# An antibody Fv against an Immunity protein 63 domain-containing protein

The target, an Immunity protein 63 domain-containing protein from Weeksellaceae: MESQKLEIQINELADKIDVPLGLIPKINEANDYAKPFIDVGVGDIFYYVIRECGVEYERILYKDKDELLYRIFKDITFEMVANDELKNRNNHQDFRIILFKKQEELMRLLDDHWGGLIKSENDKYME

The starting Fv, with heavy (H:) and light (L:) chains each numbered sequentially and target residues left unprefixed: VH: EVQLVESGGGLVQPGGSLRLSCAASGFTDSIKSFHWVRQAPGKGLEWVAGIWLSNGFIYYADSVKGRFTISADTSKNTAYLQMNSLRAEDTAVYYCARFPTPSSDKQSYWGQGTLVTVSS VL: DIQMTQSPSSLSASVGDRVTITCRASQFIDSDTLAWYQQKPGKAPKLLIYGASSLASGVPSRFSGSGSGTDFTLTISSLQPEDFATYYCQQQWGYPHTFGQGTKVEIK

A model of the two together, with the target as the first chain:
Amino acid sequence: MESQKLEIQINELADKIDVPLGLIPKINEANDYAKPFIDVGVGDIFYYVIRECGVEYERILYKDKDELLYRIFKDITFEMVANDELKNRNNHQDFRIILFKKQEELMRLLDDHWGGLIKSENDKYME
Amino acid sequence: EVQLVESGGGLVQPGGSLRLSCAASGFTDSIKSFHWVRQAPGKGLEWVAGIWLSNGFIYYADSVKGRFTISADTSKNTAYLQMNSLRAEDTAVYYCARFPTPSSDKQSYWGQGTLVTVSS
Amino acid sequence: DIQMTQSPSSLSASVGDRVTITCRASQFIDSDTLAWYQQKPGKAPKLLIYGASSLASGVPSRFSGSGSGTDFTLTISSLQPEDFATYYCQQQWGYPHTFGQGTKVEIK
Repeated sequence: MESQKLEIQINELADKIDVPLGLIPKINEANDYAKPFIDVGVGDIFYYVIRECGVEYERILYKDKDELLYRIFKDITFEMVANDELKNRNNHQDFRIILFKKQEELMRLLDDHWGGLIKSENDKYME
Repeated sequence: EVQLVESGGGLVQPGGSLRLSCAASGFTDSIKSFHWVRQAPGKGLEWVAGIWLSNGFIYYADSVKGRFTISADTSKNTAYLQMNSLRAEDTAVYYCARFPTPSSDKQSYWGQGTLVTVSS
Repeated sequence: DIQMTQSPSSLSASVGDRVTITCRASQFIDSDTLAWYQQKPGKAPKLLIYGASSLASGVPSRFSGSGSGTDFTLTISSLQPEDFATYYCQQQWGYPHTFGQGTKVEIK
């Protein structure tokens, strides 16, 4: 039941910014090695599982669903803006500046607080 | 009651231009994406372009990139395909379509198609 | 671009036959992005299967889909006269969202 609630929540957020179907993480399913997935534990414990080349690279524990959702959509929005840059390459500018600006815009559409968080995180890498 | 209606097809010479329209009606939520898919006579389906209004992204098939421009007017629930530098191989029925979304829409919606013929 | 290759290109079968159509992607794709469509002459395509295996609304249960990775299958368990059509797979994993070349199903 908790996994079902999480799935609904992820899909509703994804619709707000037209997330491609292929970027939506699966819950309690590890069979599609193309993207991260979520293992739902007991008592509102979540694992965000990142794989590379079909091999589990990292398993991150989250006890706060909002922090999990933030991480999920941080990764999704980064993939979306990176893909846009690859397909629709613009005139020469700092690639990171364009990506981070677009990512912040998408995160603010989901949650204004998330927009502030991602801007703060991204600003650290621009120093 | 959900409808997509294409218009603007016709006969045009190579190198010419046409603008297709896709009017959407009957949807209970705002239209968030539009896709153009074409089918040459006797051939299969080819995805041409897509516009996603909530994130603002646009993508094209390589065969039309640089020649075709997809756009939308959200106040009219209408998408457009501006086709420039048309070639004989662009001859096709052009469909406007909407595909399923993550949260709820378990259907695809297609218009009736509009024929574009590029001939001398 | 991700190429989608269907097999066979055409087939003839009798009413009541089990029909199997395959679709192979040129690279790994997420099964959530794989769809099957039916198209009859002079008509727009109609969605049959989304997410590789889920039936679209109003589609008869004799249609089923399976597969993951690069290999996907559409099955019609007992062919009916109204199933004369061309069938297409489509991936929405990458851009462009390519279709297979189609499989034409004819009744003997």

Every structure and outcome here came from computation, not from an assay.

## CDR-H2 and the Asp18 loop

In step 1, H:W52F/H:S54N/H:N55S/L:W93F improved predicted binding. H:Phe52 packed on Asp18 as the tryptophan had. H:Asn54 kept the serine's hydrogen bonds to Asp18 and also reached Lys16 and the backbone of Asp15. H:Ser55 gave up the asparagine's contacts with Ile17 and Met80 and bonded to Asp18 through both backbone and side chain. In CDR-L3, L:Phe93 still lay against Gly22 and added a backbone-to-backbone hydrogen bond. Nearby, H:Thr101 gained a bond to Asp15 as H:Lys32 lost one.

Small polar residues suit an exposed carboxylate such as Asp18, although no single substitution could be credited. This design became the parent, the basis for further changes.

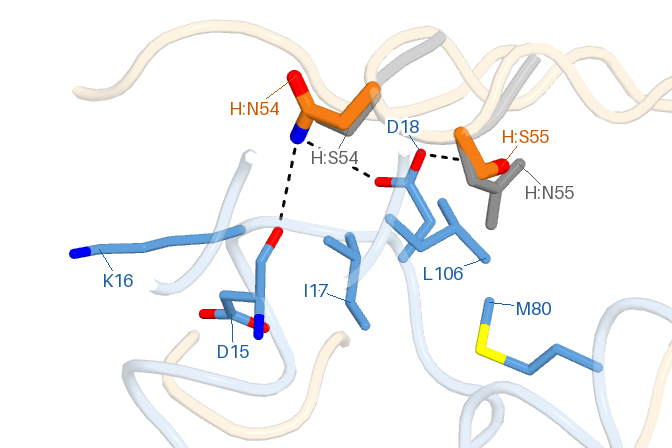
H:S54N and H:N55S beside Asp15, Ile17 and Asp18, with old side chains gray, new ones orange and target residues blue. The close-ups each come from a single predicted structure, whose polar contacts are dashed; the text follows the consensus of the predictions, so the two can differ.

When H:F52L/H:N54G/H:S55Y was introduced in step 2, predicted binding declined sharply. The variant could not be placed reliably, so its contacts were unknown. All three parent residues had met Asp18. Glycine has no side chain to donate a hydrogen bond, and tyrosine may have been too bulky for the serine's place. The parent was kept.

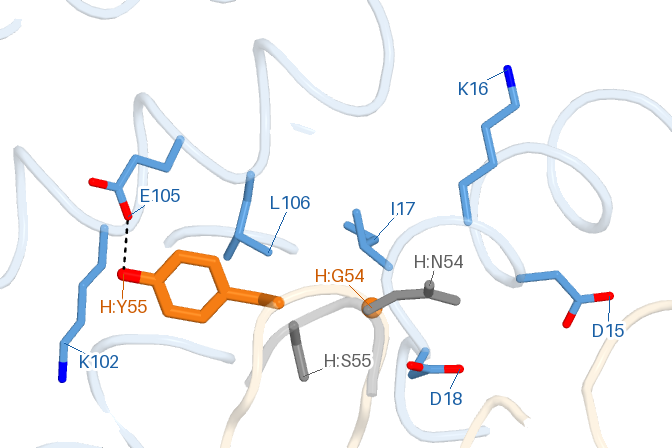
H:S55Y and H:N54G near Ile17, Asp18 and Leu106.

## The flanking loops of both chains

Step 3, H:Y59A/L:F28N, left the Fv a much weaker binder in the prediction. In the parent, H:Tyr59 had packed on Lys87, and L:Phe28 of CDR-L1 on Asn31 and Tyr33. The variant had no dependable pose. Removing broad aromatic surfaces from both chains at once plausibly cost it support, and it was set aside.

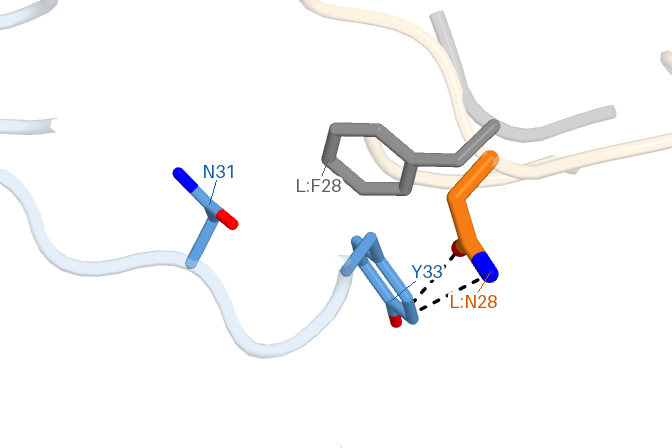
L:F28N beside target Asn31 and Tyr33.

In step 4, H:K32Y/H:F52N/H:S55G/L:Q27Y was predicted to bind far more loosely than the parent. H:Lys32 and L:Gln27 had only grazed the target, whereas H:Phe52 and H:Ser55 had supplied a ring and a hydroxyl at Asp18. Their loss was a likely cause, though no trustworthy complex emerged to confirm it. The parent stood.

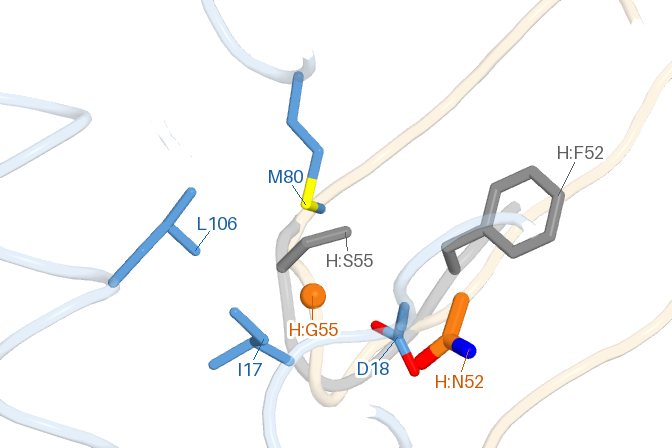
H:S55G and H:F52N near Ile17 and Asp18, with the variant laid onto the parent's pose.

Once H:I31G/H:T101G/L:F93Y/L:H97Y was introduced in step 5, the modelled interaction persisted essentially unaltered. Positions H:31 and L:97 made no steady contact before or after. H:Gly101 lost the threonine's hydrogen bond to Asp15, and L:Tyr93 kept the packing on Gly22 without the backbone bond. Neither bond therefore seemed essential in this setting. The substitutions were not carried forward.

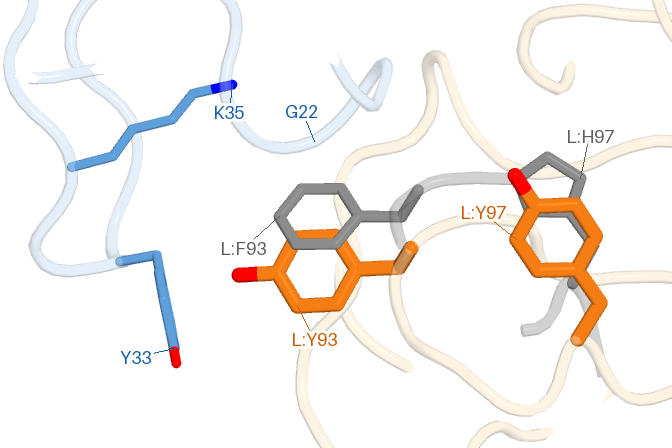
L:F93Y and L:H97Y with target Gly22, Tyr33 and Lys35.

With H:S55V/L:Y95N in step 6, predicted binding went down steeply. H:Val55 kept the backbone bond to Asp18 and added packing on Ile17 and Leu106, but had no hydroxyl to offer the carboxylate. L:Asn95 traded the tyrosine's packing on Pro20 for a backbone hydrogen bond to Lys87. The new contacts evidently did not compensate, and either substitution could have been responsible. The parent was retained.

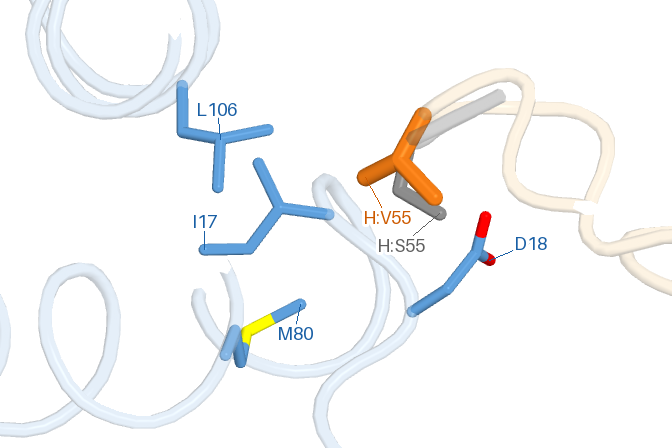
H:S55V among Ile17, Asp18, Met80 and Leu106.

## CDR-H3 and the Asn11–Asp15 helix

In step 7, H:F52W/H:N54S/H:P102A greatly weakened predicted binding. The first two substitutions restored starting residues. The third removed a CDR-H3 proline that had packed against Asn11, Ala14, Asp15, Leu21 and Ile24. Proline both fills space and stiffens a loop, so alanine may have lost fit and shape together, but the pose was too uncertain to tell. The variant was dropped.

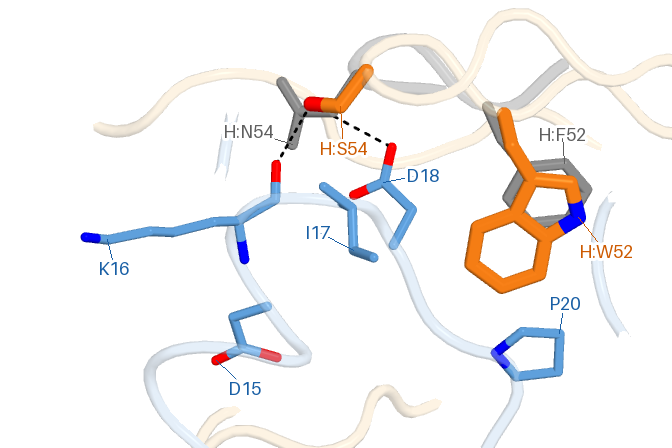
H:N54S and H:F52W near Asp15, Asp18 and Pro20.

When H:S55M/H:S103R/L:Q92M/L:Y95K entered the parent in step 8, predicted binding fell heavily. H:Ser55 had bonded to Asp18, and H:Ser103 to Asp15 while resting on Asn11. L:Tyr95 had covered Pro20, and L:Gln92 had merely brushed Leu21. No reliable pose was found. Arginine might seem a natural partner for Asp15, but long side chains may have fitted poorly where serines had sat close to the target. The parent remained.

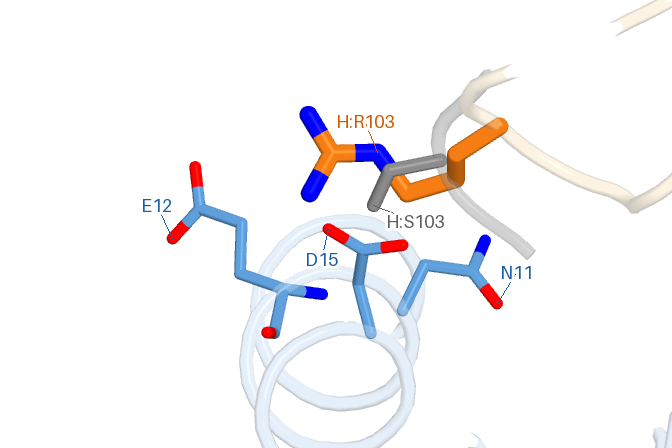
H:S103R beside Asn11, Glu12 and Asp15.

Step 9, H:S30G/H:T101G/H:S104G, made the Fv a stronger predicted binder. Position H:30 stayed out of contact, H:Gly104 lost a faint touch on Asp15, and H:Gly101 again gave up the threonine's hydrogen bond. The bonds from H:Asn54 and the H:Ser103 backbone to Asp15 also disappeared, while H:Phe57 gained packing on Leu106.

The contacts did not readily explain the improvement. Glycines on either side of H:Pro102 and H:Ser103 may have let the loop settle more comfortably, although H:T101G had brought no net gain in the combination of step 5. This variant became the parent.

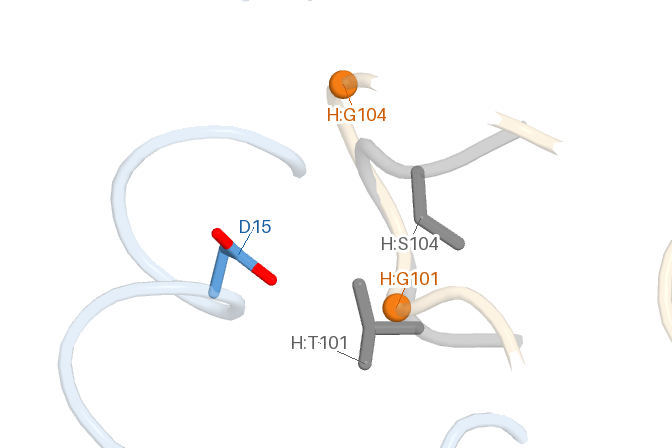
H:T101G and H:S104G near Asp15.

In step 10, H:N54F/H:S103E/L:D30S came out far looser than the parent in the prediction, with no credible pose. Phenylalanine could not reproduce the side-chain hydrogen bond from H:Asn54 to Asp18. Glutamate brought negative charge to a position that had packed on Asn11 and the acidic Glu12. Serine removed the charge with which L:Asp30 had paired with Lys35. Any of these could have contributed, and none was kept.

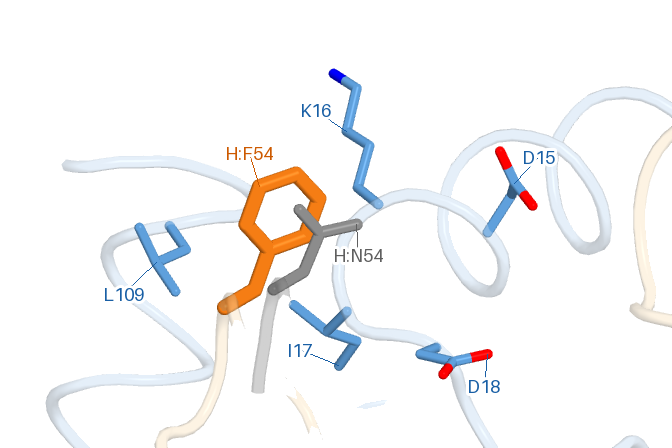
H:N54F near Asp15, Lys16 and Asp18.

Once H:Q107N/L:P96L was introduced in step 11, the predicted interaction strengthened. Neither position, in CDR-H3 and CDR-L3 respectively, touched the target steadily before or after. Elsewhere, H:Lys32 packed on Asp15, H:Asn54 regained its bond to the Asp15 backbone and L:Tyr95 reached Asn83, while H:Ser103 left Glu12. The effect was presumably indirect, through the positioning of the loops. Both substitutions passed into the new parent.

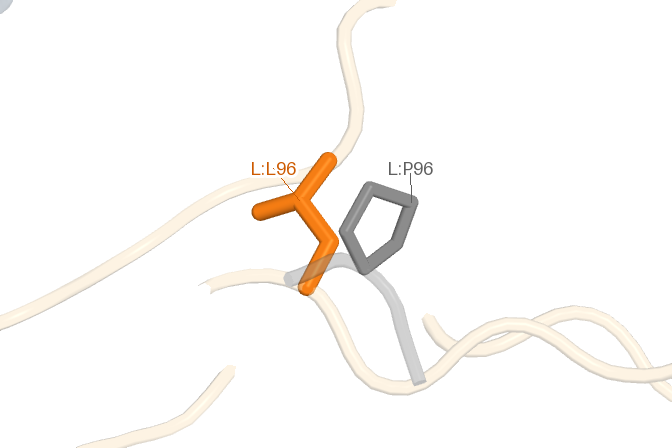
L:P96L, with no target residue close enough to be drawn.

## The charged contacts of CDR-H1 and CDR-L1

With H:K32H/L:D32W/L:Y95Q in step 12, computed binding dropped a long way. H:Lys32 had formed a salt bridge with Asp15, which the shorter, largely neutral histidine hardly reached. L:Trp32 packed on Leu21, Ile24 and Lys26 but forfeited the aspartate's salt bridge to Lys26. L:Gln95 kept Asn83 and lost Pro20. CDR-H2 gained contacts with Lys102, yet the added surface apparently could not replace the charge pairs and the tyrosine ring. The parent was unchanged.

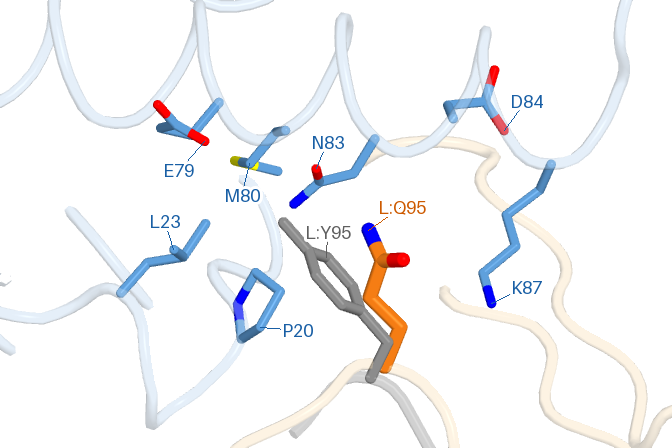
L:Y95Q near Pro20, Asn83 and Lys87.

## The Leu21–Ile24 patch and its neighbors

In step 13, H:L53K/H:F57R/H:P102H markedly weakened predicted binding. Position H:53 remained marginal. H:Phe57 had packed on Met80, Val81, Asp84 and Leu106. The arginine formed a salt bridge with Asp84 and bonded to the Met80 backbone, but abandoned Val81 and Leu106. H:His102 lost the proline's contacts with Ala14 and Asp15, and H:Asn54 loosened its hold on Asp18. A new salt bridge seemed a poor exchange for well-fitted nonpolar packing, and the variant was discarded.

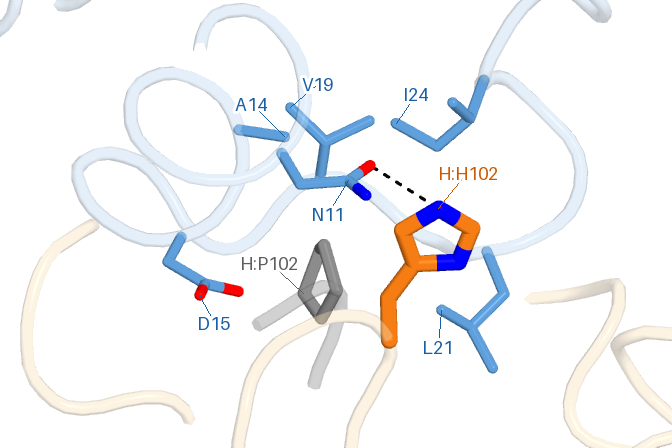
H:P102H among Asn11, Ala14, Asp15, Leu21 and Ile24.

When H:I58T/H:P102S/L:F93L was introduced in step 14, predicted binding declined severely. H:Thr58 only grazed Asp84, where isoleucine had made no steady contact. H:Ser102 retained just Leu21 from the proline's footprint. L:Leu93 lost Gly22 altogether, suggesting that a flat ring lies against glycine better than a branched chain does. L:Asp30 also ceased to pack on Lys26. The parent was kept.

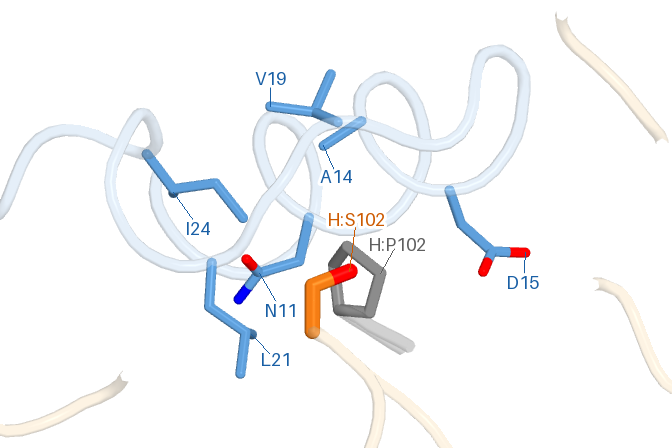
H:P102S with Asn11, Ala14, Leu21 and Ile24.

Step 15, H:F52W/H:N54S/H:P102A/H:N107M, left a weaker predicted binder. It repeated the substitutions of step 7 on the later parent, adding one at a position out of contact, and this time the loss was less severe and a pose could be read. H:Trp52 still packed on Asp18, but H:Ser54 lacked the asparagine's side-chain bond to it. H:Ala102 touched Asn11 and bonded to Asp15 through its backbone, leaving Ala14, Leu21 and Ile24 behind. The H:Lys32 salt bridge also vanished. New contacts from H:Tyr59 to Asn83 and Lys87 apparently fell short of these losses, so the parent stood.

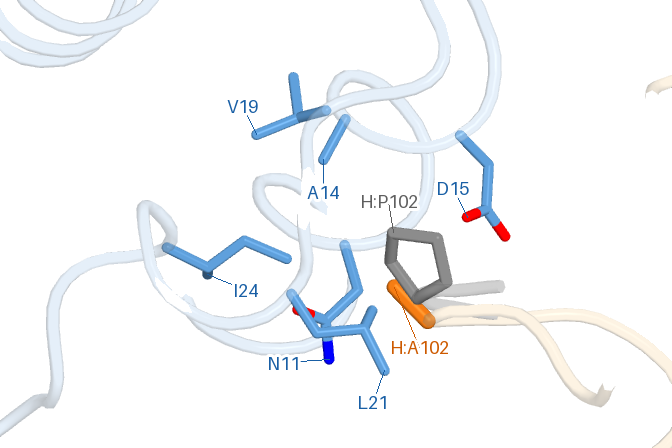
H:P102A with Asn11, Asp15, Leu21 and Ile24.

In step 16, H:N54Y/H:F57Y/H:P102R was predicted to be far looser than the parent. With no convincing pose, the causes could only be inferred. Tyrosine put a large ring where asparagine had bonded to Asp15 and Asp18, H:Tyr57 added a hydroxyl at a mostly nonpolar patch, and arginine replaced the compact proline with a long, charged chain. The variant was not pursued.

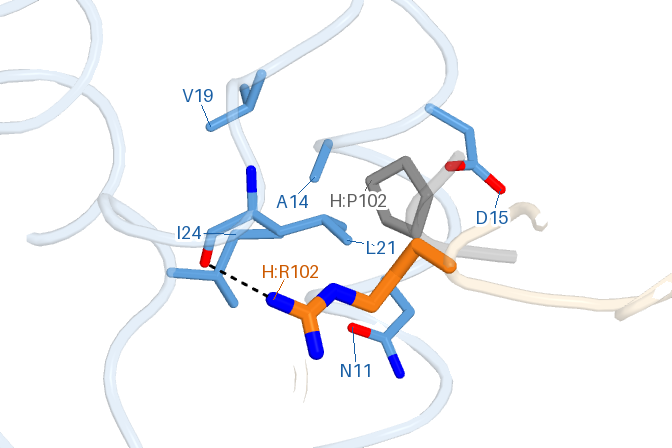
H:P102R near Asn11, Asp15, Leu21 and Ile24.

## Asp15, Lys35 and the seating of the Fv

Once H:K32N/H:G101W/L:D30Y was introduced in step 17, the modelled interaction weakened greatly. H:Asn32 bonded to Asp18 instead of pairing with Asp15. L:Tyr30 lost the aspartate's salt bridge to Lys35 and found no steady partner, and H:Trp101, despite its size, still only brushed Asp15 and Leu21. The Fv shifted, bringing H:Tyr59 onto Asp84 but costing L:Thr33 its contact with Leu21 and L:Phe93 its bond to Gly22. The lost charge pairs may have helped to set its orientation. The parent was retained.

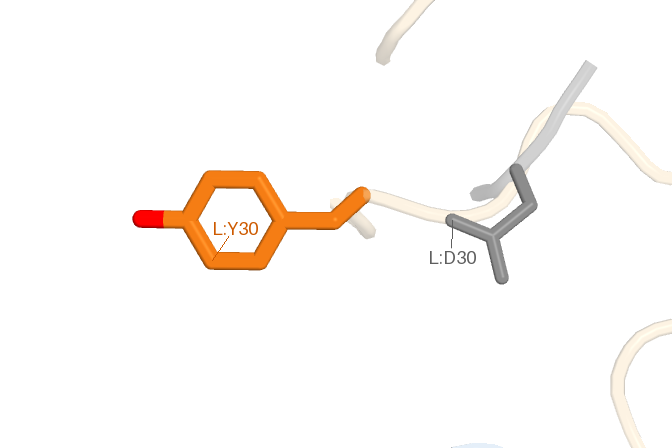
L:D30Y, with the parent laid onto the new pose and no target residue close enough to be drawn.

## What the target asks of a binder

The best design was the one from step 11, combining the substitutions of steps 1, 9 and 11. It had a confidently modelled interface and was predicted to bind far better than the starting Fv.

Its sequence: VH: EVQLVESGGGLVQPGGSLRLSCAASGFTDGIKSFHWVRQAPGKGLEWVAGIFLNSGFIYYADSVKGRFTISADTSKNTAYLQMNSLRAEDTAVYYCARFPGPSGDKNSYWGQGTLVTVSS VL: DIQMTQSPSSLSASVGDRVTITCRASQFIDSDTLAWYQQKPGKAPKLLIYGASSLASGVPSRFSGSGSGTDFTLTISSLQPEDFATYYCQQQFGYLHTFGQGTKVEIK

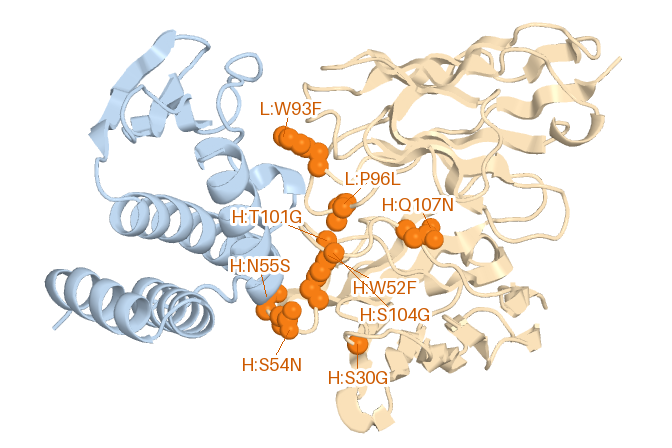
The final complex, with the target pale blue, the binder pale orange and side chains that differ from the start as orange spheres.

Every step changed several residues, so the preferences at individual positions remained inferences. Around Asp18, the predictions favored H:Phe52 beside the small polar H:Asn54 and H:Ser55. They favored compact H:Pro102 against Ala14, Leu21 and Ile24, followed by a small H:Ser103, with glycine accommodated at H:101 and H:104. Aromatic rings suited H:57 on the Met80–Val81–Leu106 patch, L:93 on Gly22 and L:95 on Pro20. Complementary charges completed the site: H:Lys32 for Asp15, L:Asp30 for Lys35 and L:Asp32 for Lys26.

The predictions disfavored combinations that replaced H:Pro102, put bulky or nonpolar side chains at H:54 or H:55, removed the contacting aromatic rings or gave up those salt bridges, even when new contacts appeared. Modest changes beside the contact residues, leaving those residues intact, gave the later predicted gains.